The starting design is a 116-residue nanobody (VHH), modelled against an Hpt domain-containing protein from Desulfobacterales.

Target sequence: MPMNLSNMAEKLGLDVKECEEILNLFIDTTVSDLDTLGRGIQDEDASLVVQSSHSIKGASANLGFQEISSAARGIEMKARQGILAGAREAADVIRHQLESLKEVRNP

Starting design: QVQLQESGGGLVQAGGSLRLSCVASGRSFSAKNMVWFRQAPGKERKFVAAIMNPVTRYAESVKGRFTISRDNAKNTVHLQMNSLKPEDTAVYYCHSLKTGSGPGYWGKGTQVTVSS

The two are predicted to dock like this:
């Protein structure tokens, strides 16, 4: 993620401290959603995978995190068809992207 | 176009409670998140509380006293404010990110005044 907090704040119409709170909310929410998604995969619960990936997709799109949003959309689309193959790998990509976002807070 | 409207502000004695509401309206609007900010006279706008899906976050100064909640059926977010203190006096604004990136939507604010 090449974005920094100042660029993100400008895009969102927030000051930097406000933007950091929104980023923290997103990170916490996405960690929670990824945990739920992982339980859905383990339990073969496609509905839970749909619900959690849909949440990640929406939140990341609102903040302009297109790579995360695209990966989450892919998981969601397959899960709606009852297909969970590849979901863990895609979720790992999202988790990796989250680590990059944590460094946006501490450049 | 999206409109956010706050309500529920007013004058309350220290130790009292208020419940703020933020109603979102507009075509094709579906609020995914809501954030409460507040601004005391002569001070910078400050974060109060936010909700996104099941996750909530609170400013340290309001933890344990304020609770944010969401009524998806009514496109409404509430802020229950208990154990109010004079330092909670401010105009409270709700804010929501729009679909896609860019500046979001702001309400016009509701005044909360806590007397000692």
């Amino acid at each position: 993620m090449p974005m920094n907090l100042s660029n993100m704040a400008e895009k969102l119409g927030l000051d930097v401290k406000e933007c950091e709170e929104i980023l923290n909310l997103f990170i916490d929410t996405t960690v929670s959603d990824l945990d739920t998604l992982g339980r859905g995969i383990q339990d073969e619960d496609a509905s839970l995978v749909v619900q959690s990936s849909h949440s990640i997709k929406g939140a990341s799109a609102n903040l302009g995190f297109q790579e995360i949003s695209s990966a989450a959309r892919g998981i969601e689309m397959k899960a709606r068809q009852g297909i969970l193959a590849g979901a863990r790998e895609a979720a790992d990509v999202i988790r990796h992207q989250l680590e990059s976002l944590k460094e946006v807070r501490n450049p | 176009q999206v409109q956010l409207q706050e309500s529920g502000g007013g004058l309350v004695q220290a130790g009292g409670s208020l419940r703020l509401s933020c109603v979102a309206s507009g075509r094709s609007f579906s609020a995914k998140n809501m954030v409460w900010f507040r601004q005391a006279p002569g001070k910078e706008r400050k974060f109060v509380a936010a909700i996104m899906n099941p996750v909530t976050r609170y400013a340290e100064s309001v933890k344990g006293r304020f609770t944010i909640s969401r009524d998806n059926a009514k496109n409404t977010v509430h802020l229950q404010m208990n154990s109010l203190k004079p330092e909670d006096t401010a105009v409270y604004y709700c804010h929501s990110l729009k679909t896609g990136s860019g500046p979001g939507y702001w309400g016009k604010g509701t005044q909360v005044t806590v007397s000692s």

Residues are numbered sequentially along each chain, not by an antibody scheme. Nothing here is measured in a laboratory: both the structures and the effect of each change are computed predictions.

The nanobody lies across a largely helical surface. From its framework, Phe37 and Trp106 rest on the target's loop residue Leu14, Phe47 meets the target's Glu21, and Arg45 forms a salt bridge with the target's Glu18. CDR1 reaches the target's Ile22 through Val35. In CDR2, Met52 and Val55 cover the region around the target's Leu25 and Thr29, while Arg57 pairs with the target's Glu21 and Asp28. CDR3 places His95 against the target's Leu14, and Leu97 against its Asn62 and Leu63.

Each round modifies the parent sequence, meaning the best design so far, and is compared with it.

## Round 1: Gly104Val

With Gly104Val in CDR3, the design is neither a better nor a poorer predicted binder, and the parent sequence stays. Glycine only grazes the target's Leu12, and valine finds no stable partner. Nearby binder residues 97 to 99 gain contacts, to no evident benefit.

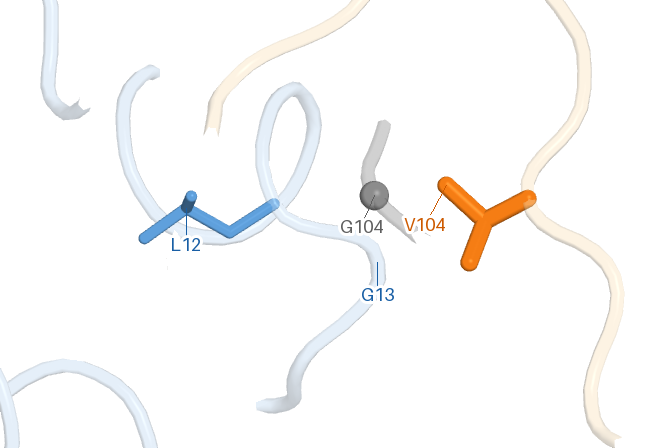
Gly104Val near the target's Leu12 and Gly13, with the old binder laid onto the new pose; the old side chain is gray, the new one orange and target residues blue. These views use one predicted model apiece and draw its polar contacts as dashes; only those that persist from model to model count as bonds in the text.

## Round 2: Ser101Tyr

Ser101Tyr, also in CDR3, gives a comparable predicted binder and is not kept. Serine brushes the target's Ala61, whereas the much larger ring makes no lasting contact. The binder's Thr99 gains a backbone hydrogen bond with the target's Asn62, but the prediction hardly moves.

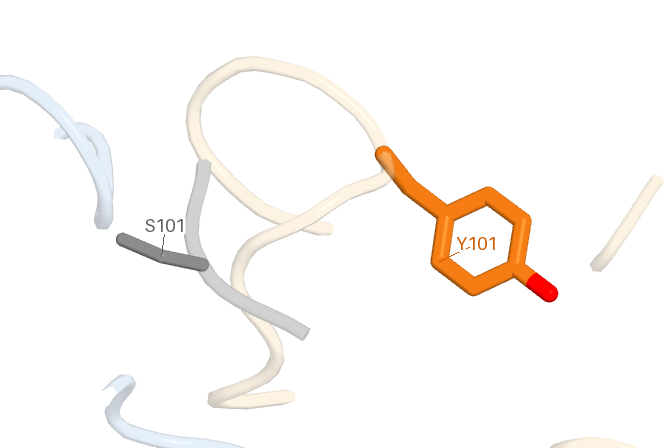
Ser101Tyr, with the old binder laid onto the new pose and no target residue close enough to be drawn.

## Round 3: Val35Met

The CDR1 replacement Val35Met yields a poorer predicted binder and is discarded. Valine sits against the target's Ile22; with methionine, the complex cannot be placed reliably. The longer side chain may not fit, although there are no dependable contacts to confirm this.

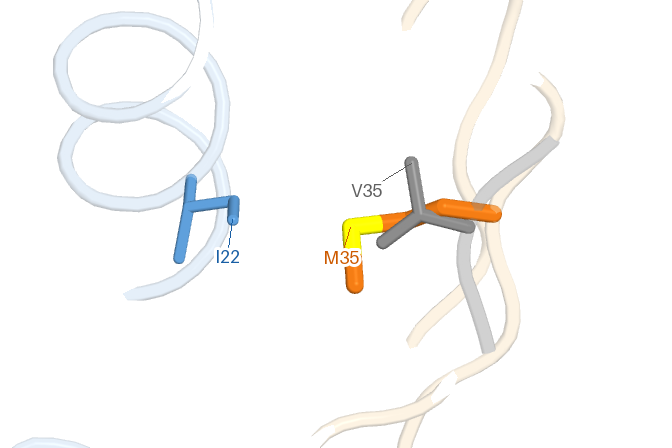
Val35Met beside the target's Ile22.

## Round 4: Asn33Thr

Asn33Thr, in CDR1, makes a better predicted binder and becomes the parent sequence. Asparagine scarcely reaches the target's Asn62. Threonine forms two hydrogen bonds with it, one involving backbone, and also lies against the target's Ile22, which the binder's Val35 now leaves. Carrying both a hydroxyl and a methyl group, threonine seems suited to this boundary between polar and nonpolar surface.

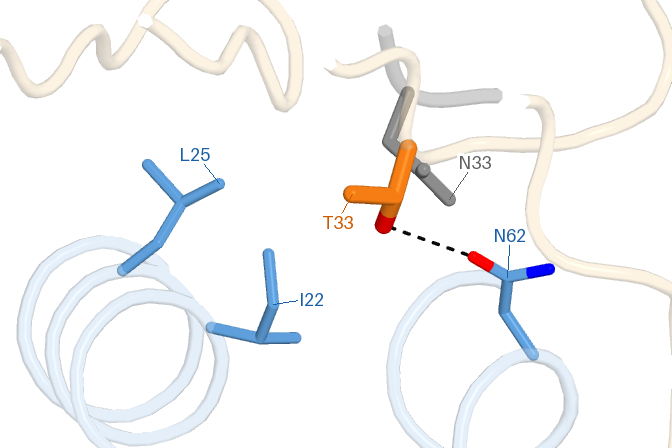
Asn33Thr with the target's Ile22, Leu25 and Asn62.

## Round 5: Thr99Trp

A poorer predicted binder results from Thr99Trp in CDR3, so the parent sequence stands. Threonine is at the fringe of the target's Asn62, while tryptophan spreads over the target's Pro2, Met8, Lys11, Leu12, Leu63 and Gly64. The binder's Lys32 loses its contact with the target's Gly58, so the ring may be accommodated at a cost elsewhere. A wider footprint alone does not ensure improvement.

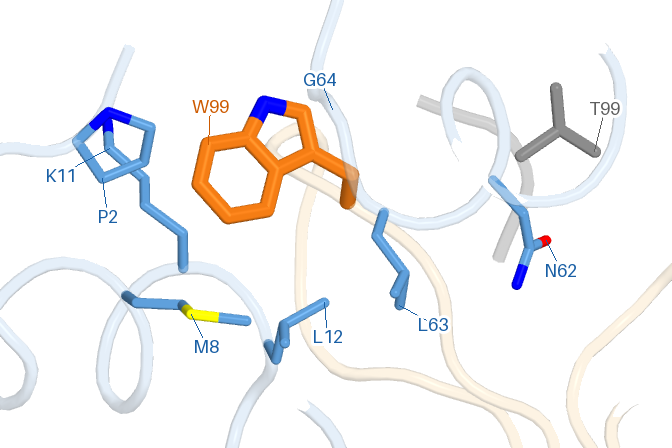
Thr99Trp among the target's Pro2, Met8, Lys11, Leu12 and Leu63, with the old binder laid onto the new pose.

## Round 6: Thr33Ala

Thr33Ala makes the design a poorer predicted binder, and threonine is retained. Alanine gives up both hydrogen bonds to the target's Asn62 and the contact with its Ile22, leaving only a glancing approach to its Leu25. This supports the inference that threonine's own interactions matter, since merely removing the original asparagine does not reproduce the gain.

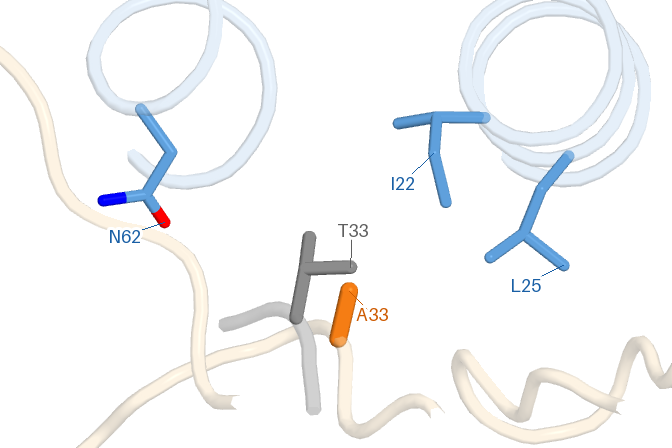
Thr33Ala with the target's Ile22, Leu25 and Asn62.

## Round 7: Val55Asn

In CDR2, Val55Asn produces a better predicted binder and is carried forward. Valine lies against the target's Leu25 and Thr29. Asparagine leaves the leucine but stays on the threonine and hydrogen-bonds to it, while the binder's Lys32 gains a hydrogen bond to the target's Ser55. An amide can engage a hydroxyl as valine cannot, which may explain the preference.

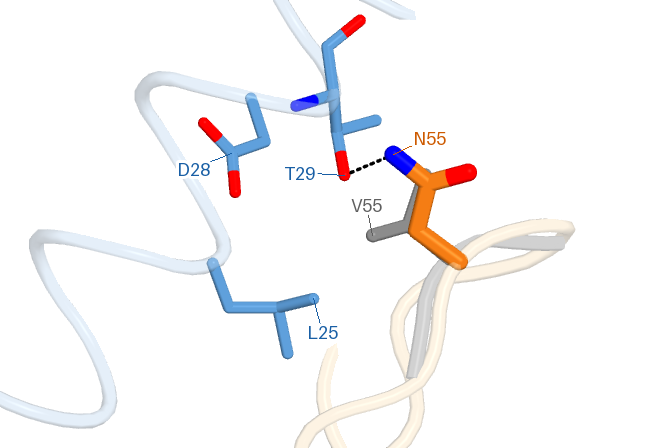
Val55Asn with the target's Leu25, Asp28 and Thr29.

## Round 8: Leu97Glu

The variant carrying Leu97Glu in CDR3 is a poorer predicted binder and is set aside. Glutamate keeps leucine's contact with the target's Asn62 and adds a hydrogen bond to it. However, hydrogen bonds from the binder's Lys32, Thr33 and Gly100 to the target's Ser55, Asn62 and Ala61, respectively, disappear. A charge is probably unwelcome so near the target's nonpolar Ile22 and Leu63.

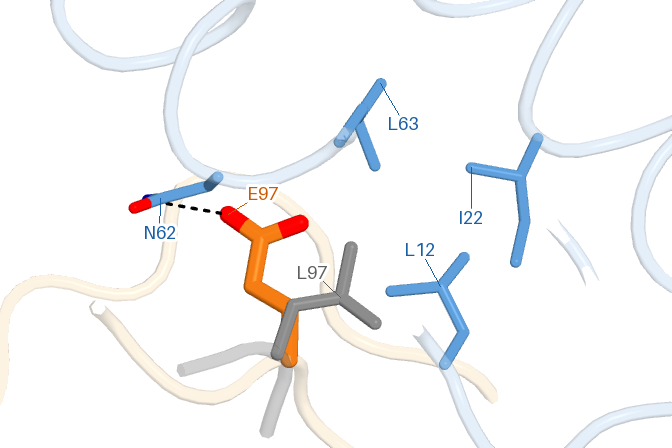
Leu97Glu with the target's Leu12, Ile22, Asn62 and Leu63.

## Round 9: Leu97Ile and Thr99Asp

Together, the CDR3 replacements Leu97Ile and Thr99Asp give a better predicted binder, and both enter the parent sequence. Where leucine meets only the target's Asn62, isoleucine fits against its Ile22 and Leu63 and makes a backbone hydrogen bond to Asn62. Aspartate, like threonine before it, just skirts the target's Ala61 and Asn62. The binder's Met52 also reaches the target's Leu63, though the hydrogen bonds gained in round 7 are lost. Fuller hydrophobic packing is a plausible cause, but neither replacement is tested alone.

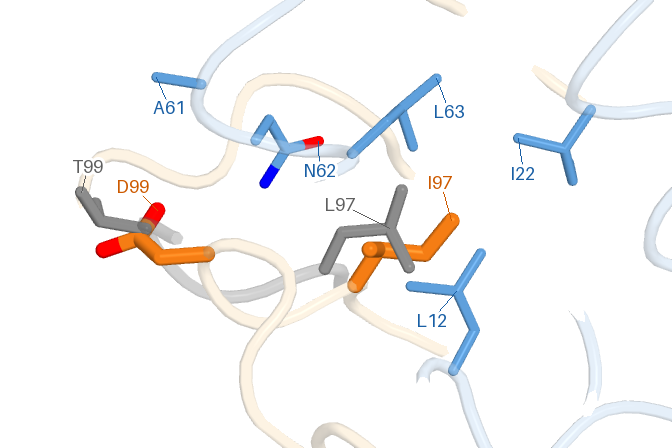
Leu97Ile and Thr99Asp with the target's Ile22, Ala61, Asn62 and Leu63.

## Round 10: Ile97Pro

Ile97Pro leaves an about equally good predicted binder, so isoleucine stays. Proline keeps the contact with the target's Leu63 but loses Ile22 and the backbone hydrogen bond to Asn62. The binder's Lys32 and Lys98 form backbone hydrogen bonds to that asparagine, perhaps compensating. The position seems to accept more than one nonpolar shape.

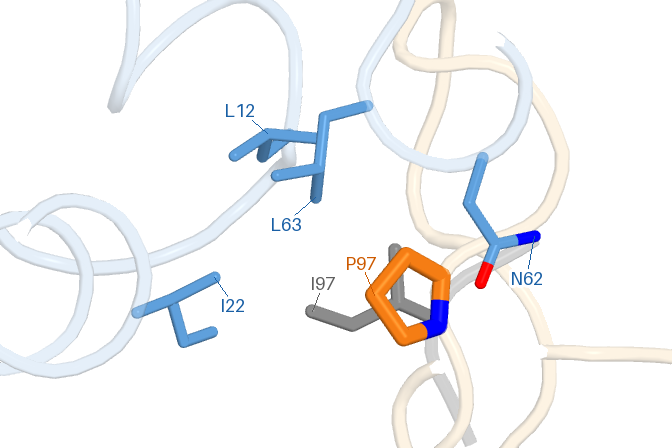
Ile97Pro with the target's Leu12, Ile22, Asn62 and Leu63.

## Round 11: Ala50Leu and Gly100Tyr

Combining Ala50Leu in CDR2 with Gly100Tyr in CDR3 gives a far poorer predicted binder, and neither is kept. Leucine presses on the target's Ile22 and Leu25, which alanine hardly reaches. Tyrosine trades glycine's backbone hydrogen bond with the target's Asn62 for contact with its Gly64. Meanwhile, the binder's Met52 loses the target's Thr29 and Leu63. Added bulk may disturb the fit, but the effect cannot be assigned to either replacement.

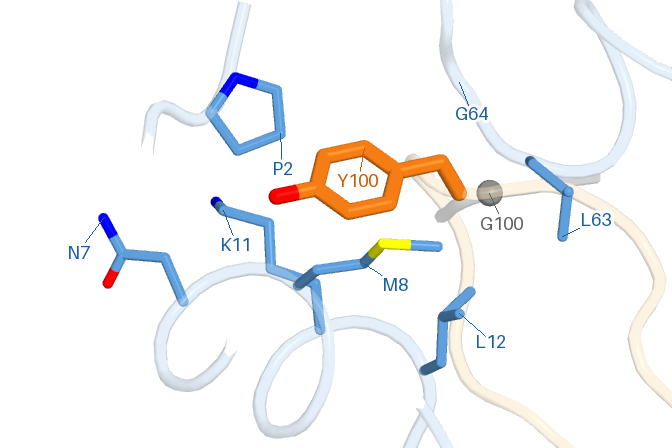
Gly100Tyr near the target's Met8, Lys11, Leu12, Leu63 and Gly64.

## Round 12: Pro103Gly

After Pro103Gly in CDR3, the design is much the same as a predicted binder, and proline remains. Both residues only skim the target's Lys11, Leu12 and Gly13. The backbone hydrogen bond between the binder's Gly100 and the target's Asn62 disappears without a clear penalty, suggesting that it is dispensable.

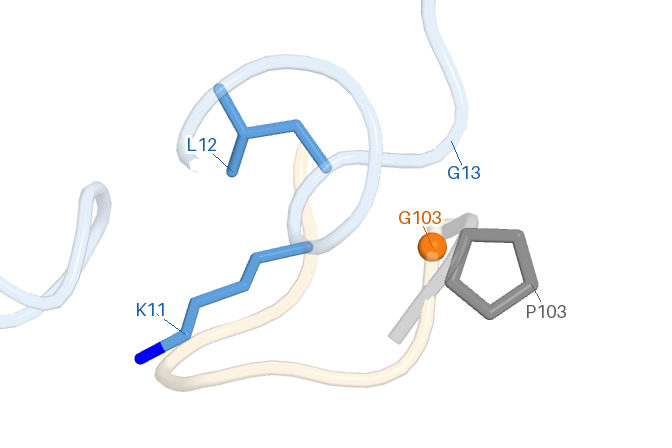
Pro103Gly beside the target's Lys11, Leu12 and Gly13.

## Round 13: Ile51Leu

Ile51Leu in CDR2 gives an equivalent predicted binder and is not adopted. Either isomer makes only marginal contact with the target's Leu25, so moving the branch point probably changes little that the target encounters.

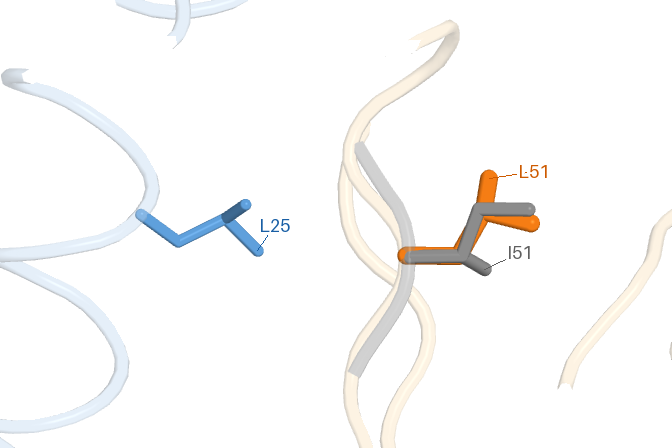
Ile51Leu near the target's Leu25.

## Round 14: Pro103Glu

The parent sequence also stands after Pro103Glu, which is no better or poorer a predicted binder. Like proline, glutamate stays at the margin of the target's Lys11, Leu12 and Gly13, forming no salt bridge with the lysine. With three very different residues faring alike, this position appears permissive.

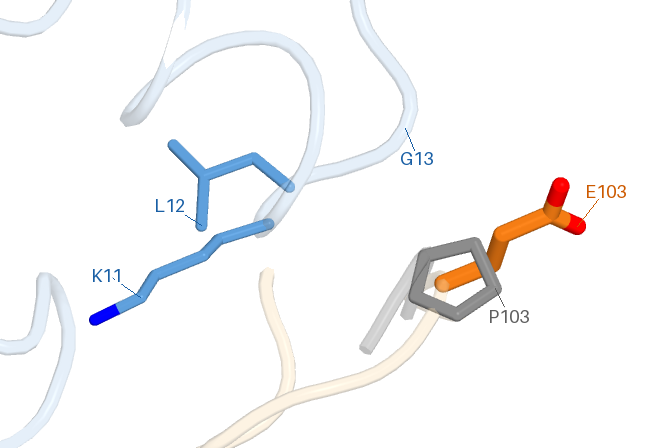
Pro103Glu beside the target's Lys11, Leu12 and Gly13.

## Round 15: Arg57Asn

Replacing a CDR2 residue through Arg57Asn leaves a poorer predicted binder, so arginine is kept. Arginine lies along the target's Glu21, Asn24 and Leu25 and forms a salt bridge with the glutamate. Asparagine hydrogen-bonds to Glu21 and still touches Leu25, but loses Asn24 and the charge pairing. Neutral hydrogen bonds apparently cannot substitute for a long, positive side chain on this acidic stretch.

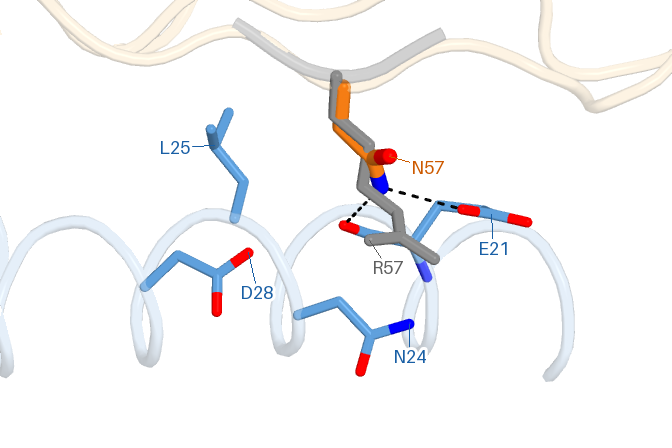
Arg57Asn with the target's Glu21, Asn24, Leu25 and Asp28.

## Round 16: Pro54Arg

Pro54Arg in CDR2 creates a better predicted binder, which becomes the parent sequence. Proline has no persistent target contact, and arginine only approaches the target's Asp33, without a salt bridge. The clearer change is next door, where the binder's Asn53 now nestles against the target's Ser55 and hydrogen-bonds to its side chain and backbone. Removing proline may free the loop to settle there, and attraction to the aspartate could also contribute.

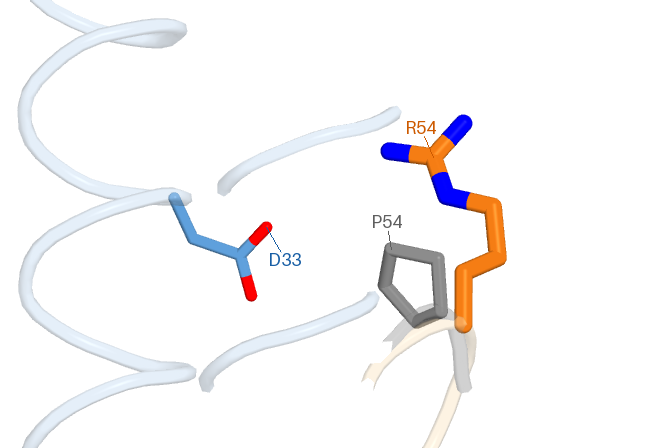
Pro54Arg near the target's Asp33.

## Round 17: Ile97Thr

With Ile97Thr, the nanobody is a poorer predicted binder, and isoleucine is retained. Threonine hydrogen-bonds to the target's Asn62 but gives up isoleucine's packing against the target's Ile22, Asn62 and Leu63. The two side chains branch alike, so threonine's smaller, more polar character is the likely liability. As with glutamate, a new hydrogen bond here does not seem to repay the loss of a nonpolar side chain.

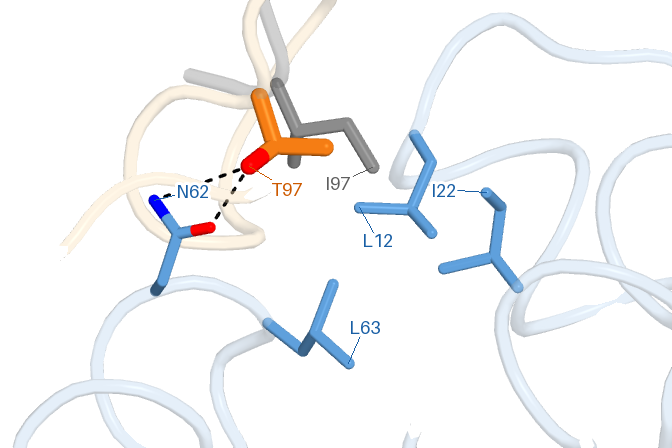
Ile97Thr with the target's Leu12, Ile22, Asn62 and Leu63.

## Round 18: Ser101Asp

Ser101Asp in CDR3 gives a predicted binder on a par with the parent sequence, which is kept. Aspartate rests against the target's Lys11, which serine only brushes, yet no salt bridge forms. Taken with the tyrosine result, this suggests that the side chain here matters little.

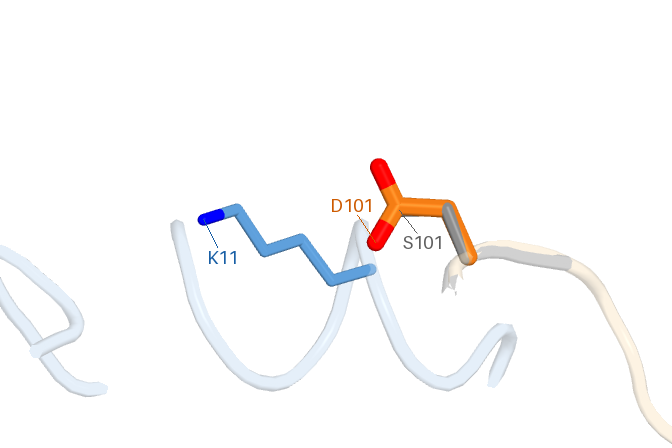
Ser101Asp beside the target's Lys11.

## Round 19: Thr56Met

The CDR2 replacement Thr56Met makes neither a better nor a poorer predicted binder and is not carried forward. Both side chains remain peripheral to the target's Leu25. The binder's Ile97 loses contact with the target's Ile22 and Leu63, and the contacts do not explain why this costs so little.

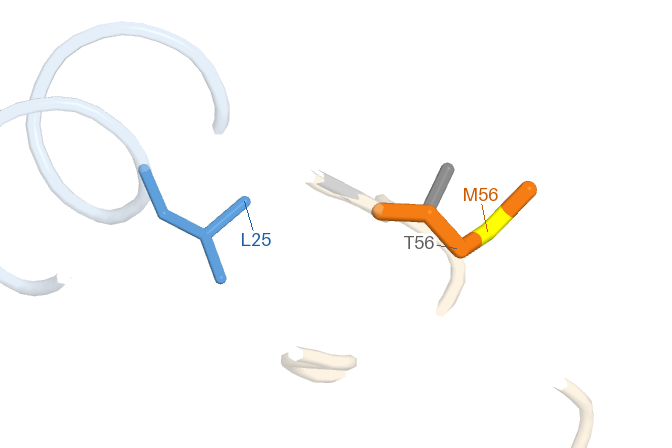
Thr56Met near the target's Leu25.

## The resulting design

The best design is that of round 16, carrying Asn33Thr, Pro54Arg, Val55Asn, Leu97Ile and Thr99Asp. It is a far better predicted binder than the starting design, and its interface is modelled with confidence.

Final design: QVQLQESGGGLVQAGGSLRLSCVASGRSFSAKTMVWFRQAPGKERKFVAAIMNRNTRYAESVKGRFTISRDNAKNTVHLQMNSLKPEDTAVYYCHSIKDGSGPGYWGKGTQVTVSS

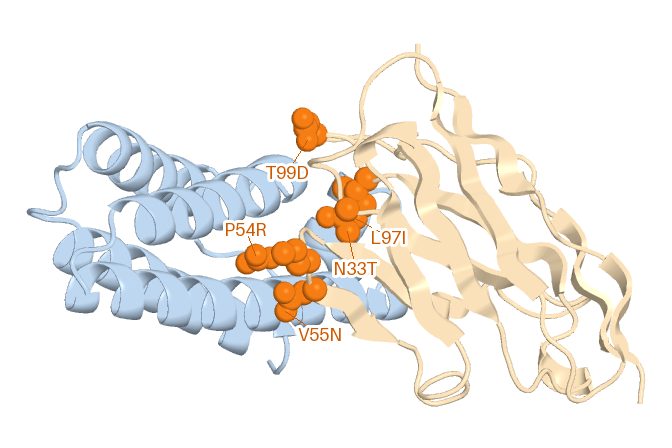
The whole final complex, with the target pale blue, the binder pale orange and the side chains that differ from the start as orange spheres.

The predictions favor a binder that covers the target's hydrophobic Ile22, Leu25, Phe26, Ala59 and Leu63 with nonpolar side chains, here Met52 and Ile97, and meets the polar rim with hydrogen bonds. The target's Asn62 is the hub of that rim, engaged in the final model by the binder's Thr33, Ile97 and Asp99. At binder position 33, threonine is preferred to asparagine or alanine.

In CDR2, the predictions favor asparagine over valine at 55, facing the target's Thr29, and arginine over proline at 54, with Asn53 bonding to the target's Ser55. Position 57 is best served by a long, positive side chain paired with the target's Glu21. The framework's Phe37, Phe47, Trp106 and Arg45 supply aromatic contacts and a salt bridge around the target's Leu14, Glu18 and Glu21, although they are never varied.

The predictions disfavor polar or charged residues at binder position 97, and added bulk in the form of methionine at 35, tryptophan at 99, or leucine at 50 combined with tyrosine at 100. The replacements tried at the peripheral positions 51, 56, 101, 103 and 104 make little predicted difference.